# Reading a Carrier Domain Surface: A Nanobody Interface, Edit by Edit

The target is a carrier domain-containing protein from Bacillales, a small helical domain. Carrier domains of this family typically hold their cofactor on the serine of an Asp-Ser-Leu motif, here Asp34, Ser35 and Leu36.

Target sequence: MTFKDFTKVMFDLLDLEEVEITETSSLRDDLNIDSLQMVNLTTSLAEHYKIPFRVFIENGNKIDIVGELYTIVTEESL

The site poses a mixed chemical problem. Its centre is greasy, built from Leu36, Met38, Val39, Phe53, Phe56, Ile57 and Ile63. Around that centre lie polar and charged groups: Arg28, Asp34, Ser35, Arg54 and Glu58. A binder must bury nonpolar side chains in the middle while giving the charges at the rim suitable partners.

The binder is a nanobody, a single antibody domain of 113 residues, numbered here sequentially along the chain rather than by an antibody scheme.

Starting binder sequence: QVQLQESGGGLVQAGGSLRLSCAASGNPSDLLILGWYRQAPGKEREFVAAISWSLTPYYADSVKGRFTISRDNAKNTVYLQMNSLKPEDTAVYYCASFLLEYWGQGTQVTVSS

In silico complex, binder last:
Amino acid sequence: MTFKDFTKVMFDLLDLEEVEITETSSLRDDLNIDSLQMVNLTTSLAEHYKIPFRVFIENGNKIDIVGELYTIVTEESL
Amino acid sequence: QVQLQESGGGLVQAGGSLRLSCAASGNPSDLLILGWYRQAPGKEREFVAAISWSLTPYYADSVKGRFTISRDNAKNTVYLQMNSLKPEDTAVYYCASFLLEYWGQGTQVTVSS
């Protein structure tokens, strides 16, 4: 799964139009995602990729940066 | 604005018990998932336990079976019951929000052998 493949899923789960982003983009600061949207996104990612939700809780300091979120999802999904 | 205030830390002998409390206030959207993290001297901060507004708990493997997290939504307070304490549990314990945006000031737990 490529970064672009992941971001297409991410924007779809957020119900947002795709915009240009990079691995260093911040969901909160660059995409204006609030705390409720972050909970909803991580819940949807857990269901979509069959990842235990605890993984996102444990990595709470990393999930705001799109590239780090992509790495977590890639490493935890087989 | 979120405020998190820990209490209940102290000195206890190995095998003993402590109960930590985290009083939370602020925007309900920021309080949906609250958790406990700990940091021992010279180590990185590590996840201990978390609980959602729907009362679903999550635990680090190192504390499963010994620690119990609970939440009283009417009081906006999260509790961590720590049983069978070990010297390795010695740390400053912090209450934190899901994205780790908001932290309490921490409460010291010291477990002597």

In the starting model, Phe98 of CDR3 fills the greasy centre, touching Val39, Thr42, Phe53, Phe56, Ile57 and Ile63 of the target. Its neighbours Leu99, Leu100 and Glu101 spread over the surrounding surface, while CDR1, CDR2 and two framework residues cover the rest.

All structures and binding outcomes described here are computed; none has been measured. Each edit is made on the current lead, and replaces it only if the edited binder is predicted to bind better.

## The CDR1 edge beside Leu36

Trial 1 makes the edit S29Y. Ser29 of the binder sits in CDR1, close to Ser35 and Leu36 of the target but making little contact with either.

Swapping in S29Y is predicted to leave the nanobody a stronger binder of the target, and the edit joins the current lead. Tyr29 now lies against Leu36, and the binder's Ile33 gains a contact with Val39. The likely reason is that a large aromatic side chain covers nonpolar surface that a small serine cannot.

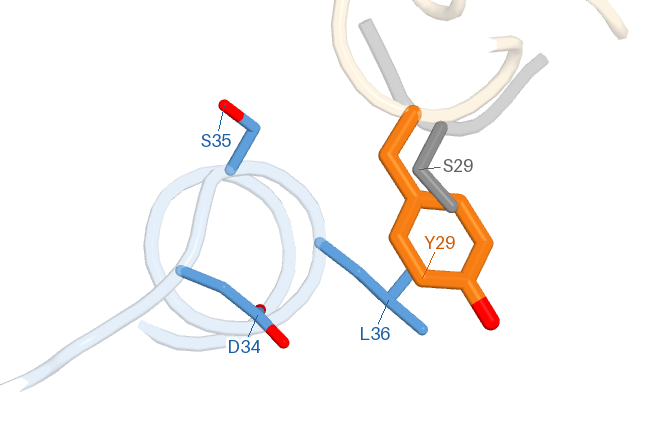
S29Y beside target residues Asp34, Ser35 and Leu36, with the old side chain in gray, the new one in orange and the target's residues in blue. Dashes in these pictures mark polar contacts in a single prediction; a bond that most other predictions lack is treated as absent in the text.

Trial 2 makes the edit Y29R at the same position. Tyr29 rests on the target's Leu36, and Asp34, an acid, is nearby.

For Y29R, predicted binding to the target is lower, so Tyr29 stays. The model does show Arg29 forming a salt bridge with Asp34 while still touching Leu36. A plausible inference is that the new charge pair does not repay the loss of the aromatic ring.

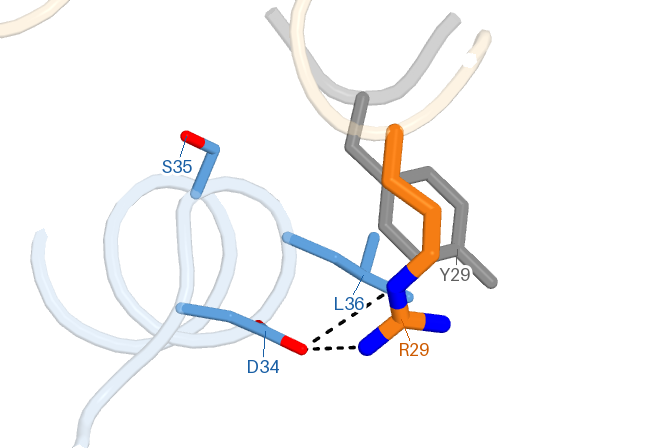
Y29R, drawn with Asp34, Ser35 and Leu36 of the target.

## The CDR3 loop across the helices

Trial 3 makes the edit L100M. Leu100 of the binder lies in CDR3, against Gly60 and Asn61 of the target.

Against the current lead, L100M likely wins on binding, and it is carried forward. Met100 touches the same two residues, so the list of contacts does not explain the gain. Methionine is unbranched and more flexible than leucine, which may let it settle better on this surface.

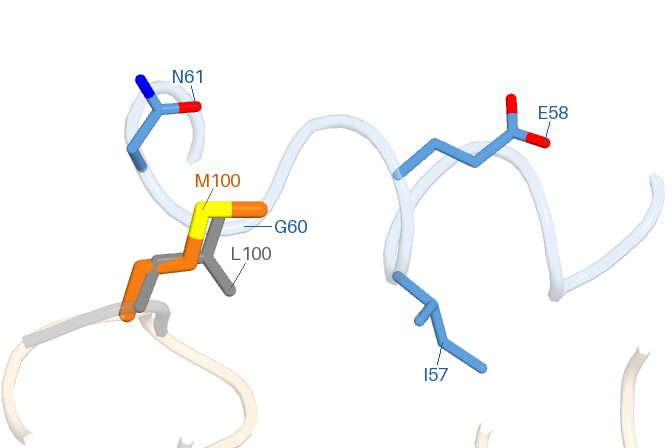
L100M, with the target's Ile57, Glu58, Gly60 and Asn61.

Trial 4 makes the edit L99A. Leu99, also in CDR3, reaches three target residues: Arg28, Met38 and Ile63.

Swapping in L99A is predicted to leave a weaker binder of the target, and Leu99 is kept. The short Ala99 side chain touches only Ile63, although its backbone gains a hydrogen bond to Arg28. Nearby, Phe98 picks up Met38 and Glu101 picks up Ser35, but the binder's Leu32 loses Leu36 and Val39, and its Ile33 loses Val39. The simplest inference is that alanine is too small to cover the surface leucine covered.

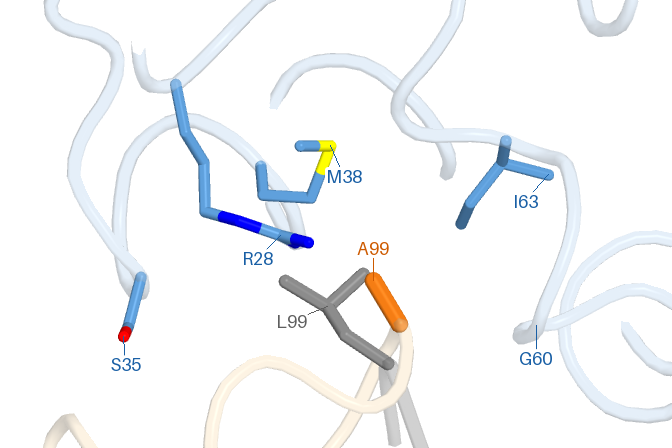
L99A, with Arg28, Ser35, Met38, Gly60 and Ile63 of the target.

Trial 5 makes the edit E101D. Glu101, near the end of CDR3, forms a salt bridge with the target's Arg28.

For E101D, predicted binding is higher, and Asp101 enters the current lead. The salt bridge with Arg28 is still there, now made by an acid one carbon shorter. The contacts therefore do not account for the gain; perhaps the shorter side chain simply suits the spacing better.

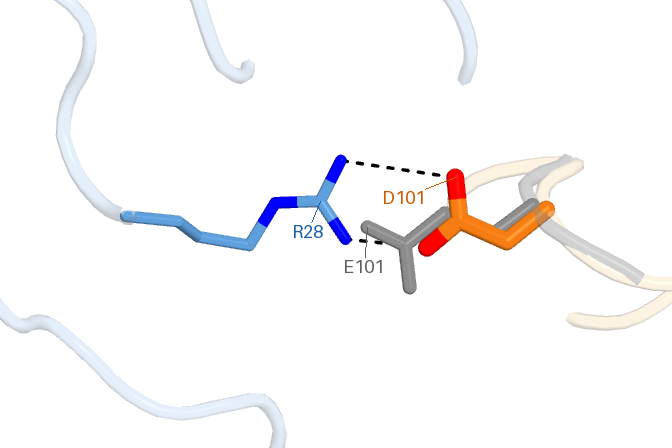
E101D, facing the target's Arg28.

Trial 6 makes the edit L99Q. Leu99 still spans Arg28, Met38 and Ile63.

Against the current lead, L99Q likely ties on binding, and the lead keeps leucine. Gln99 holds its contacts with Met38 and Ile63 but gives up Arg28, while Tyr29 gains one with Ser35. Glutamine is polar but uncharged and about as long as leucine, which may be why it can stand in here when alanine cannot.

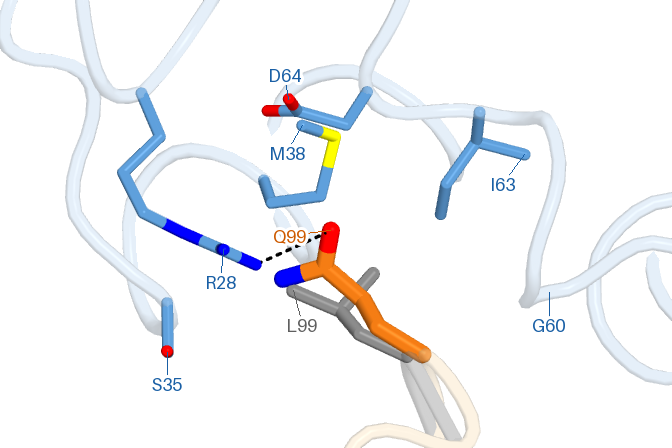
L99Q, with Arg28, Ser35, Met38, Gly60, Ile63 and Asp64 of the target.

Trial 7 makes the edit F98L. Phe98 is the binder's central nonpolar contact, touching Val39, Thr42, Phe53, Phe56, Ile57 and Ile63 of the target.

Swapping in F98L is predicted to leave a far weaker binder, and Phe98 stays. The model no longer settles on a trustworthy placement of the binder, so there are no new contacts to compare. Leucine is nonpolar too, but it is smaller and has no aromatic ring, so it probably cannot fill the space that phenylalanine does.

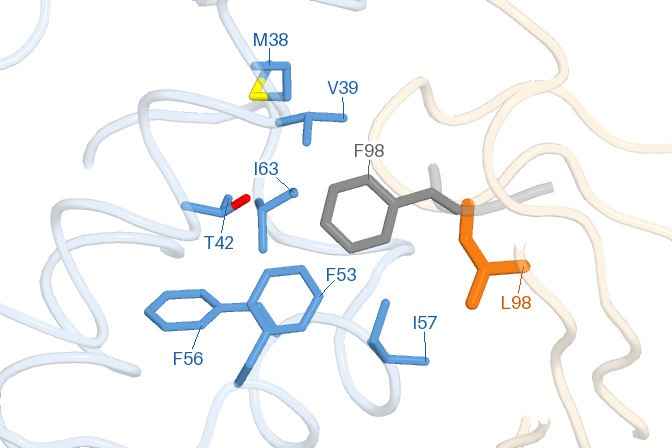
F98L, with the target's Met38, Val39, Thr42, Phe53, Phe56, Ile57 and Ile63.

Trial 8 makes the edit L99G. The residue replaced is again Leu99, with its contacts to Arg28, Met38 and Ile63.

For L99G, predicted binding is much lower, and the edit is dropped. Gly99 comes only marginally near Gly60 and Ile63. Contacts elsewhere go as well: the binder's Ile33 loses Val39, Phe47 loses Arg54 and Ala50 loses Ile57. Glycine has no side chain to bury, and it also makes a backbone more flexible; either could contribute.

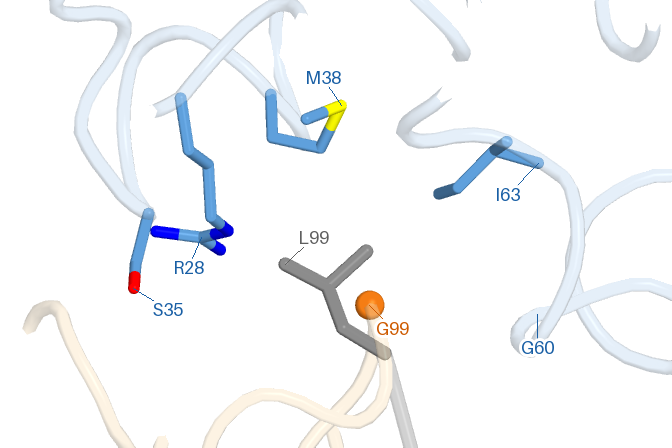
L99G, with Arg28, Ser35, Met38, Gly60 and Ile63 of the target.

Trial 9 makes the edit D101T. Asp101 holds the salt bridge with the target's Arg28.

Against the current lead, D101T likely loses on binding, so Asp101 remains. Thr101 still forms a hydrogen bond to Arg28, but it carries no charge. The inference is that a neutral partner satisfies this arginine less well than an acid.

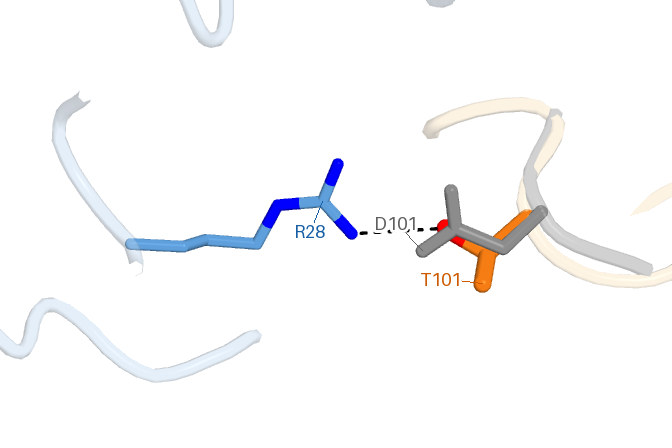
D101T, facing Arg28 of the target.

Trial 10 makes the edit M100L, which restores the starting residue at this position, now alongside Asp101. Met100 lies on Gly60 and Asn61.

Swapping in M100L is predicted to leave a weaker binder, and Met100 stays. Leu100 touches the same two target residues, so once more the contacts are silent on the cause. The result does agree with trial 3: methionine is favored over leucine with either acid at position 101.

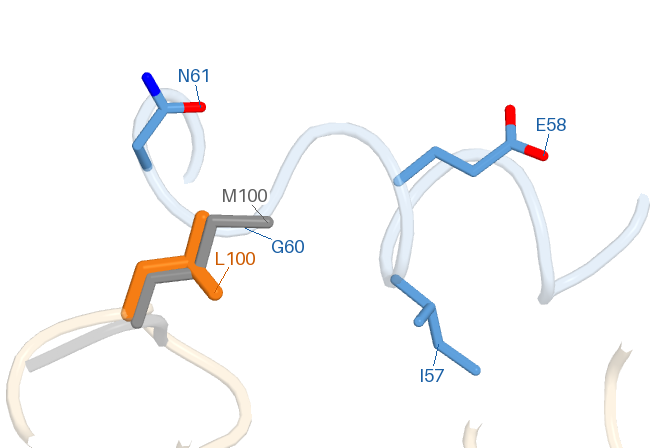
M100L, with the target's Ile57, Glu58, Gly60 and Asn61.

Trial 11 makes the edit L99E. Leu99 touches Arg28, Met38 and Ile63, and the acidic Asp64 of the target is not far off.

For L99E, predicted binding is much lower, and leucine is retained. Glu99 keeps all three neighbours and even forms a salt bridge with Arg28, but Asp101 loses its own. The new acid also sits close to Asp64, another negative charge. Repulsion there, together with the displaced salt bridge, probably explains why glutamate fails in the model where the similarly sized, neutral glutamine holds level.

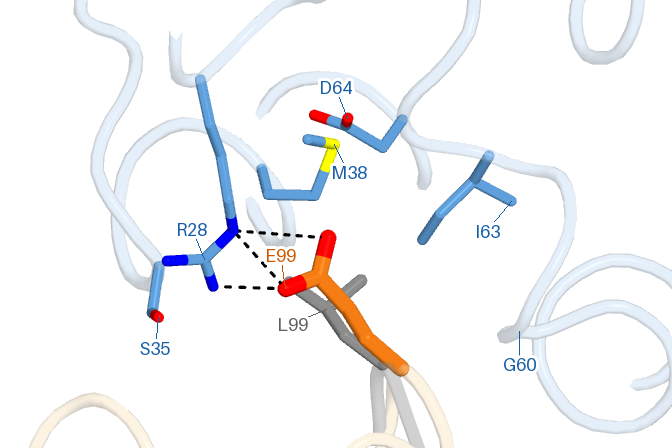
L99E, with Arg28, Ser35, Met38, Gly60, Ile63 and Asp64 of the target.

Trial 12 makes the edit D101R. Asp101 pairs with the target's Arg28, and this edit reverses the sign of its charge.

Against the current lead, D101R likely loses on binding by a wide margin, and it is not kept. Arg101 lies against Arg28 and Asp34 of the target; its backbone hydrogen-bonds to Arg28, and its side chain to the backbone of the target's own Ile33. Phe98 gains Met38, but the binder's Leu32 loses Leu36, its Ile33 loses Val39 and Phe47 loses Arg54. The likely reason is charge: two arginines now crowd together where a salt bridge stood.

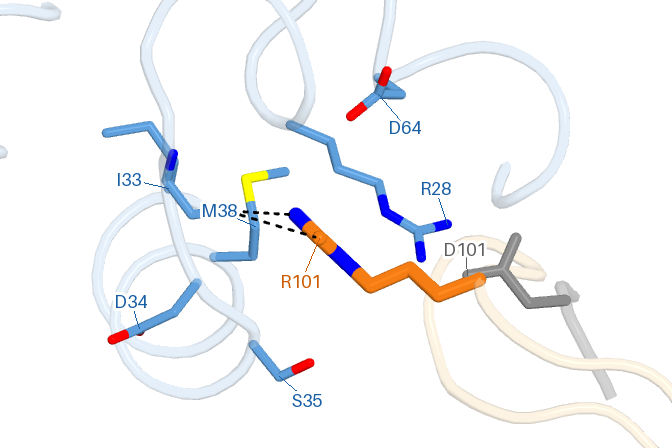
D101R, with the target's Arg28, Ile33, Asp34, Ser35, Met38 and Asp64.

## CDR1 and CDR2 around the greasy centre

Trial 13 makes the edit I33L. The binder's Ile33, in CDR1, touches Val39, Phe53 and Ile57 of the target.

Swapping in I33L is predicted to leave a weaker binder, and Ile33 stays. Leu33 keeps Phe53 and Ile57 but loses Val39. The two side chains are equally greasy and have the same number of atoms, so the difference probably lies in where they branch.

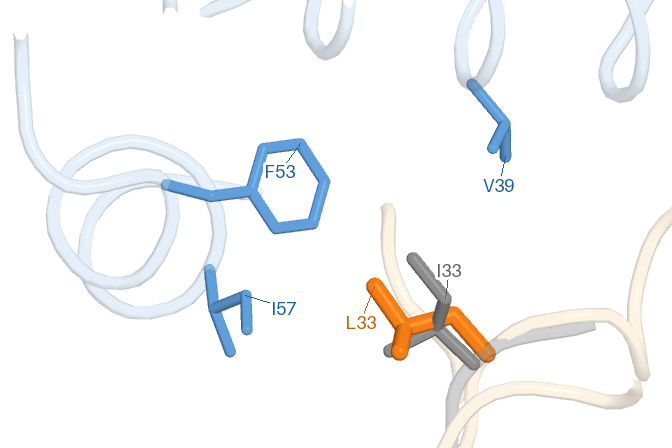
I33L, with Val39, Phe53 and Ile57 of the target.

Trial 14 makes the edit Y59F. Tyr59, in CDR2, meets the target through its backbone, which hydrogen-bonds to Arg54.

For Y59F, predicted binding is steady, and the lead keeps tyrosine. The backbone hydrogen bond is unchanged. The edit removes only a hydroxyl group, which made no contact with the target in the model, so a tie is unsurprising.

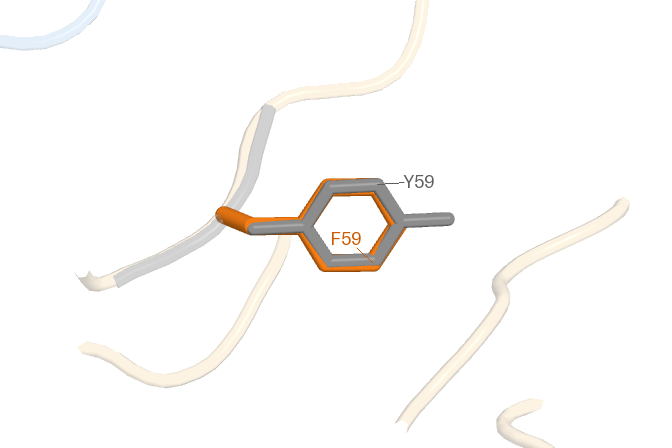
Y59F in CDR2, where no target residue is close enough to be drawn.

Trial 15 makes the edit L32T. Leu32, in CDR1, lies against Leu36 and Val39 of the target.

Against the current lead, L32T likely ties on binding, and Leu32 is kept. Thr32 still touches Val39 but no longer Leu36. The lost contact seems to be worth little, perhaps because Tyr29 also covers Leu36.

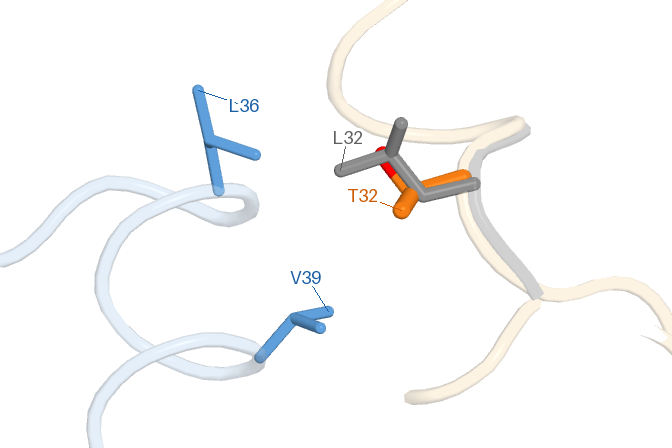
L32T, with the target's Leu36 and Val39.

Trial 16 makes the edit L32I. The starting point is the same Leu32, touching Leu36 and Val39.

Swapping in L32I is predicted to leave an equally good binder of the target, and the lead is unchanged. Ile32 retains both contacts. A nonpolar residue of the same size probably does the same job here, and the position already appears tolerant.

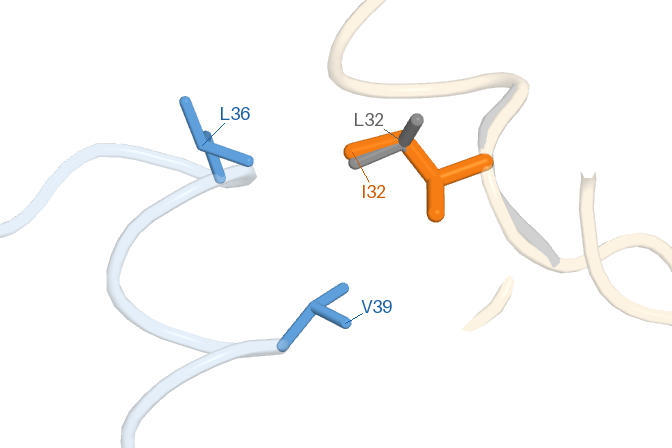
L32I, with Leu36 and Val39 of the target.

## The Arg28 corner

Trial 17 makes the edit D101W. Asp101 still holds its salt bridge with the target's Arg28.

For D101W, predicted binding is lower, and Asp101 stays. Trp101 gathers many contacts: it lies against Arg28, Ile33, Asp34, Ser35, Met38 and Asp64 of the target, hydrogen-bonds to Asp64, and makes a backbone hydrogen bond to Arg28. Phe98 also gains Met38. In exchange, the binder's Leu32 loses Leu36, its Ile33 loses Val39, and Tyr37 trades its hydrogen bond to the backbone of Ile57 for one to the backbone of Asn61. More contact is not better binding here, probably because the acid that paired with Arg28 is gone.

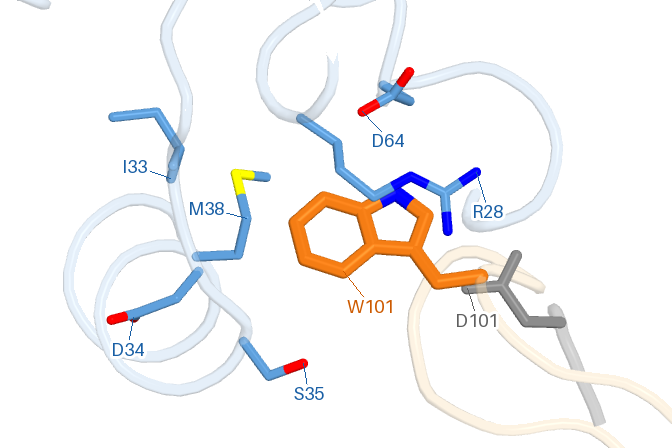
D101W, with the target's Arg28, Ile33, Asp34, Ser35, Met38 and Asp64.

## The best design

The overall best is the lead carrying S29Y, L100M and E101D. It is predicted to bind far better than the starting nanobody.

Best binder sequence: QVQLQESGGGLVQAGGSLRLSCAASGNPYDLLILGWYRQAPGKEREFVAAISWSLTPYYADSVKGRFTISRDNAKNTVYLQMNSLKPEDTAVYYCASFLMDYWGQGTQVTVSS

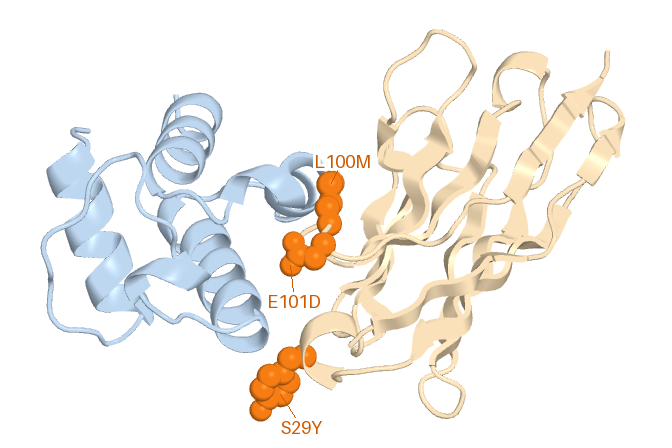
The whole complex, with the target in pale blue, the binder in pale orange and the side chains that differ from the start shown as orange spheres.

## What this target wants from a binder

The predictions favor a large aromatic side chain at the centre. Phe98 reaches more of the target than any other binder residue, and even leucine there is predicted to cost a great deal.

Beside it, position 99 needs length without negative charge. Leucine and glutamine come out level, alanine is worse, and glycine and glutamate are far worse. An acid at this spot lies too near Asp64 and disturbs the pairing at Arg28.

Position 101 calls for an acid facing Arg28. Aspartate is favored over glutamate, though the contacts do not show why. Threonine and tryptophan are both predicted to be weaker, and arginine much weaker. Neither a neutral hydrogen bond nor a broad aromatic surface replaces the negative charge.

On the CDR1 side, tyrosine at position 29 is favored over both serine and arginine, which suggests that covering Leu36 with an aromatic ring matters more than reaching for Asp34. Isoleucine is favored over leucine at position 33, where it touches Val39, Phe53 and Ile57. Methionine is favored over leucine at position 100, against Gly60 and Asn61, for reasons the contacts leave open.

Other positions are forgiving. Leucine, isoleucine and threonine look equivalent at position 32, as do tyrosine and phenylalanine at 59. Asp30, Tyr37, Phe47, Ala50 and Tyr58 also touch the target in the model, but no edit tests them, so their importance remains open.

The broader lesson is to judge a side chain by its fit and charge, and not by how many neighbours it gathers. On this surface, the predictions favor filling the greasy centre, keeping an acid on Arg28, and keeping added negative charge away from Asp64.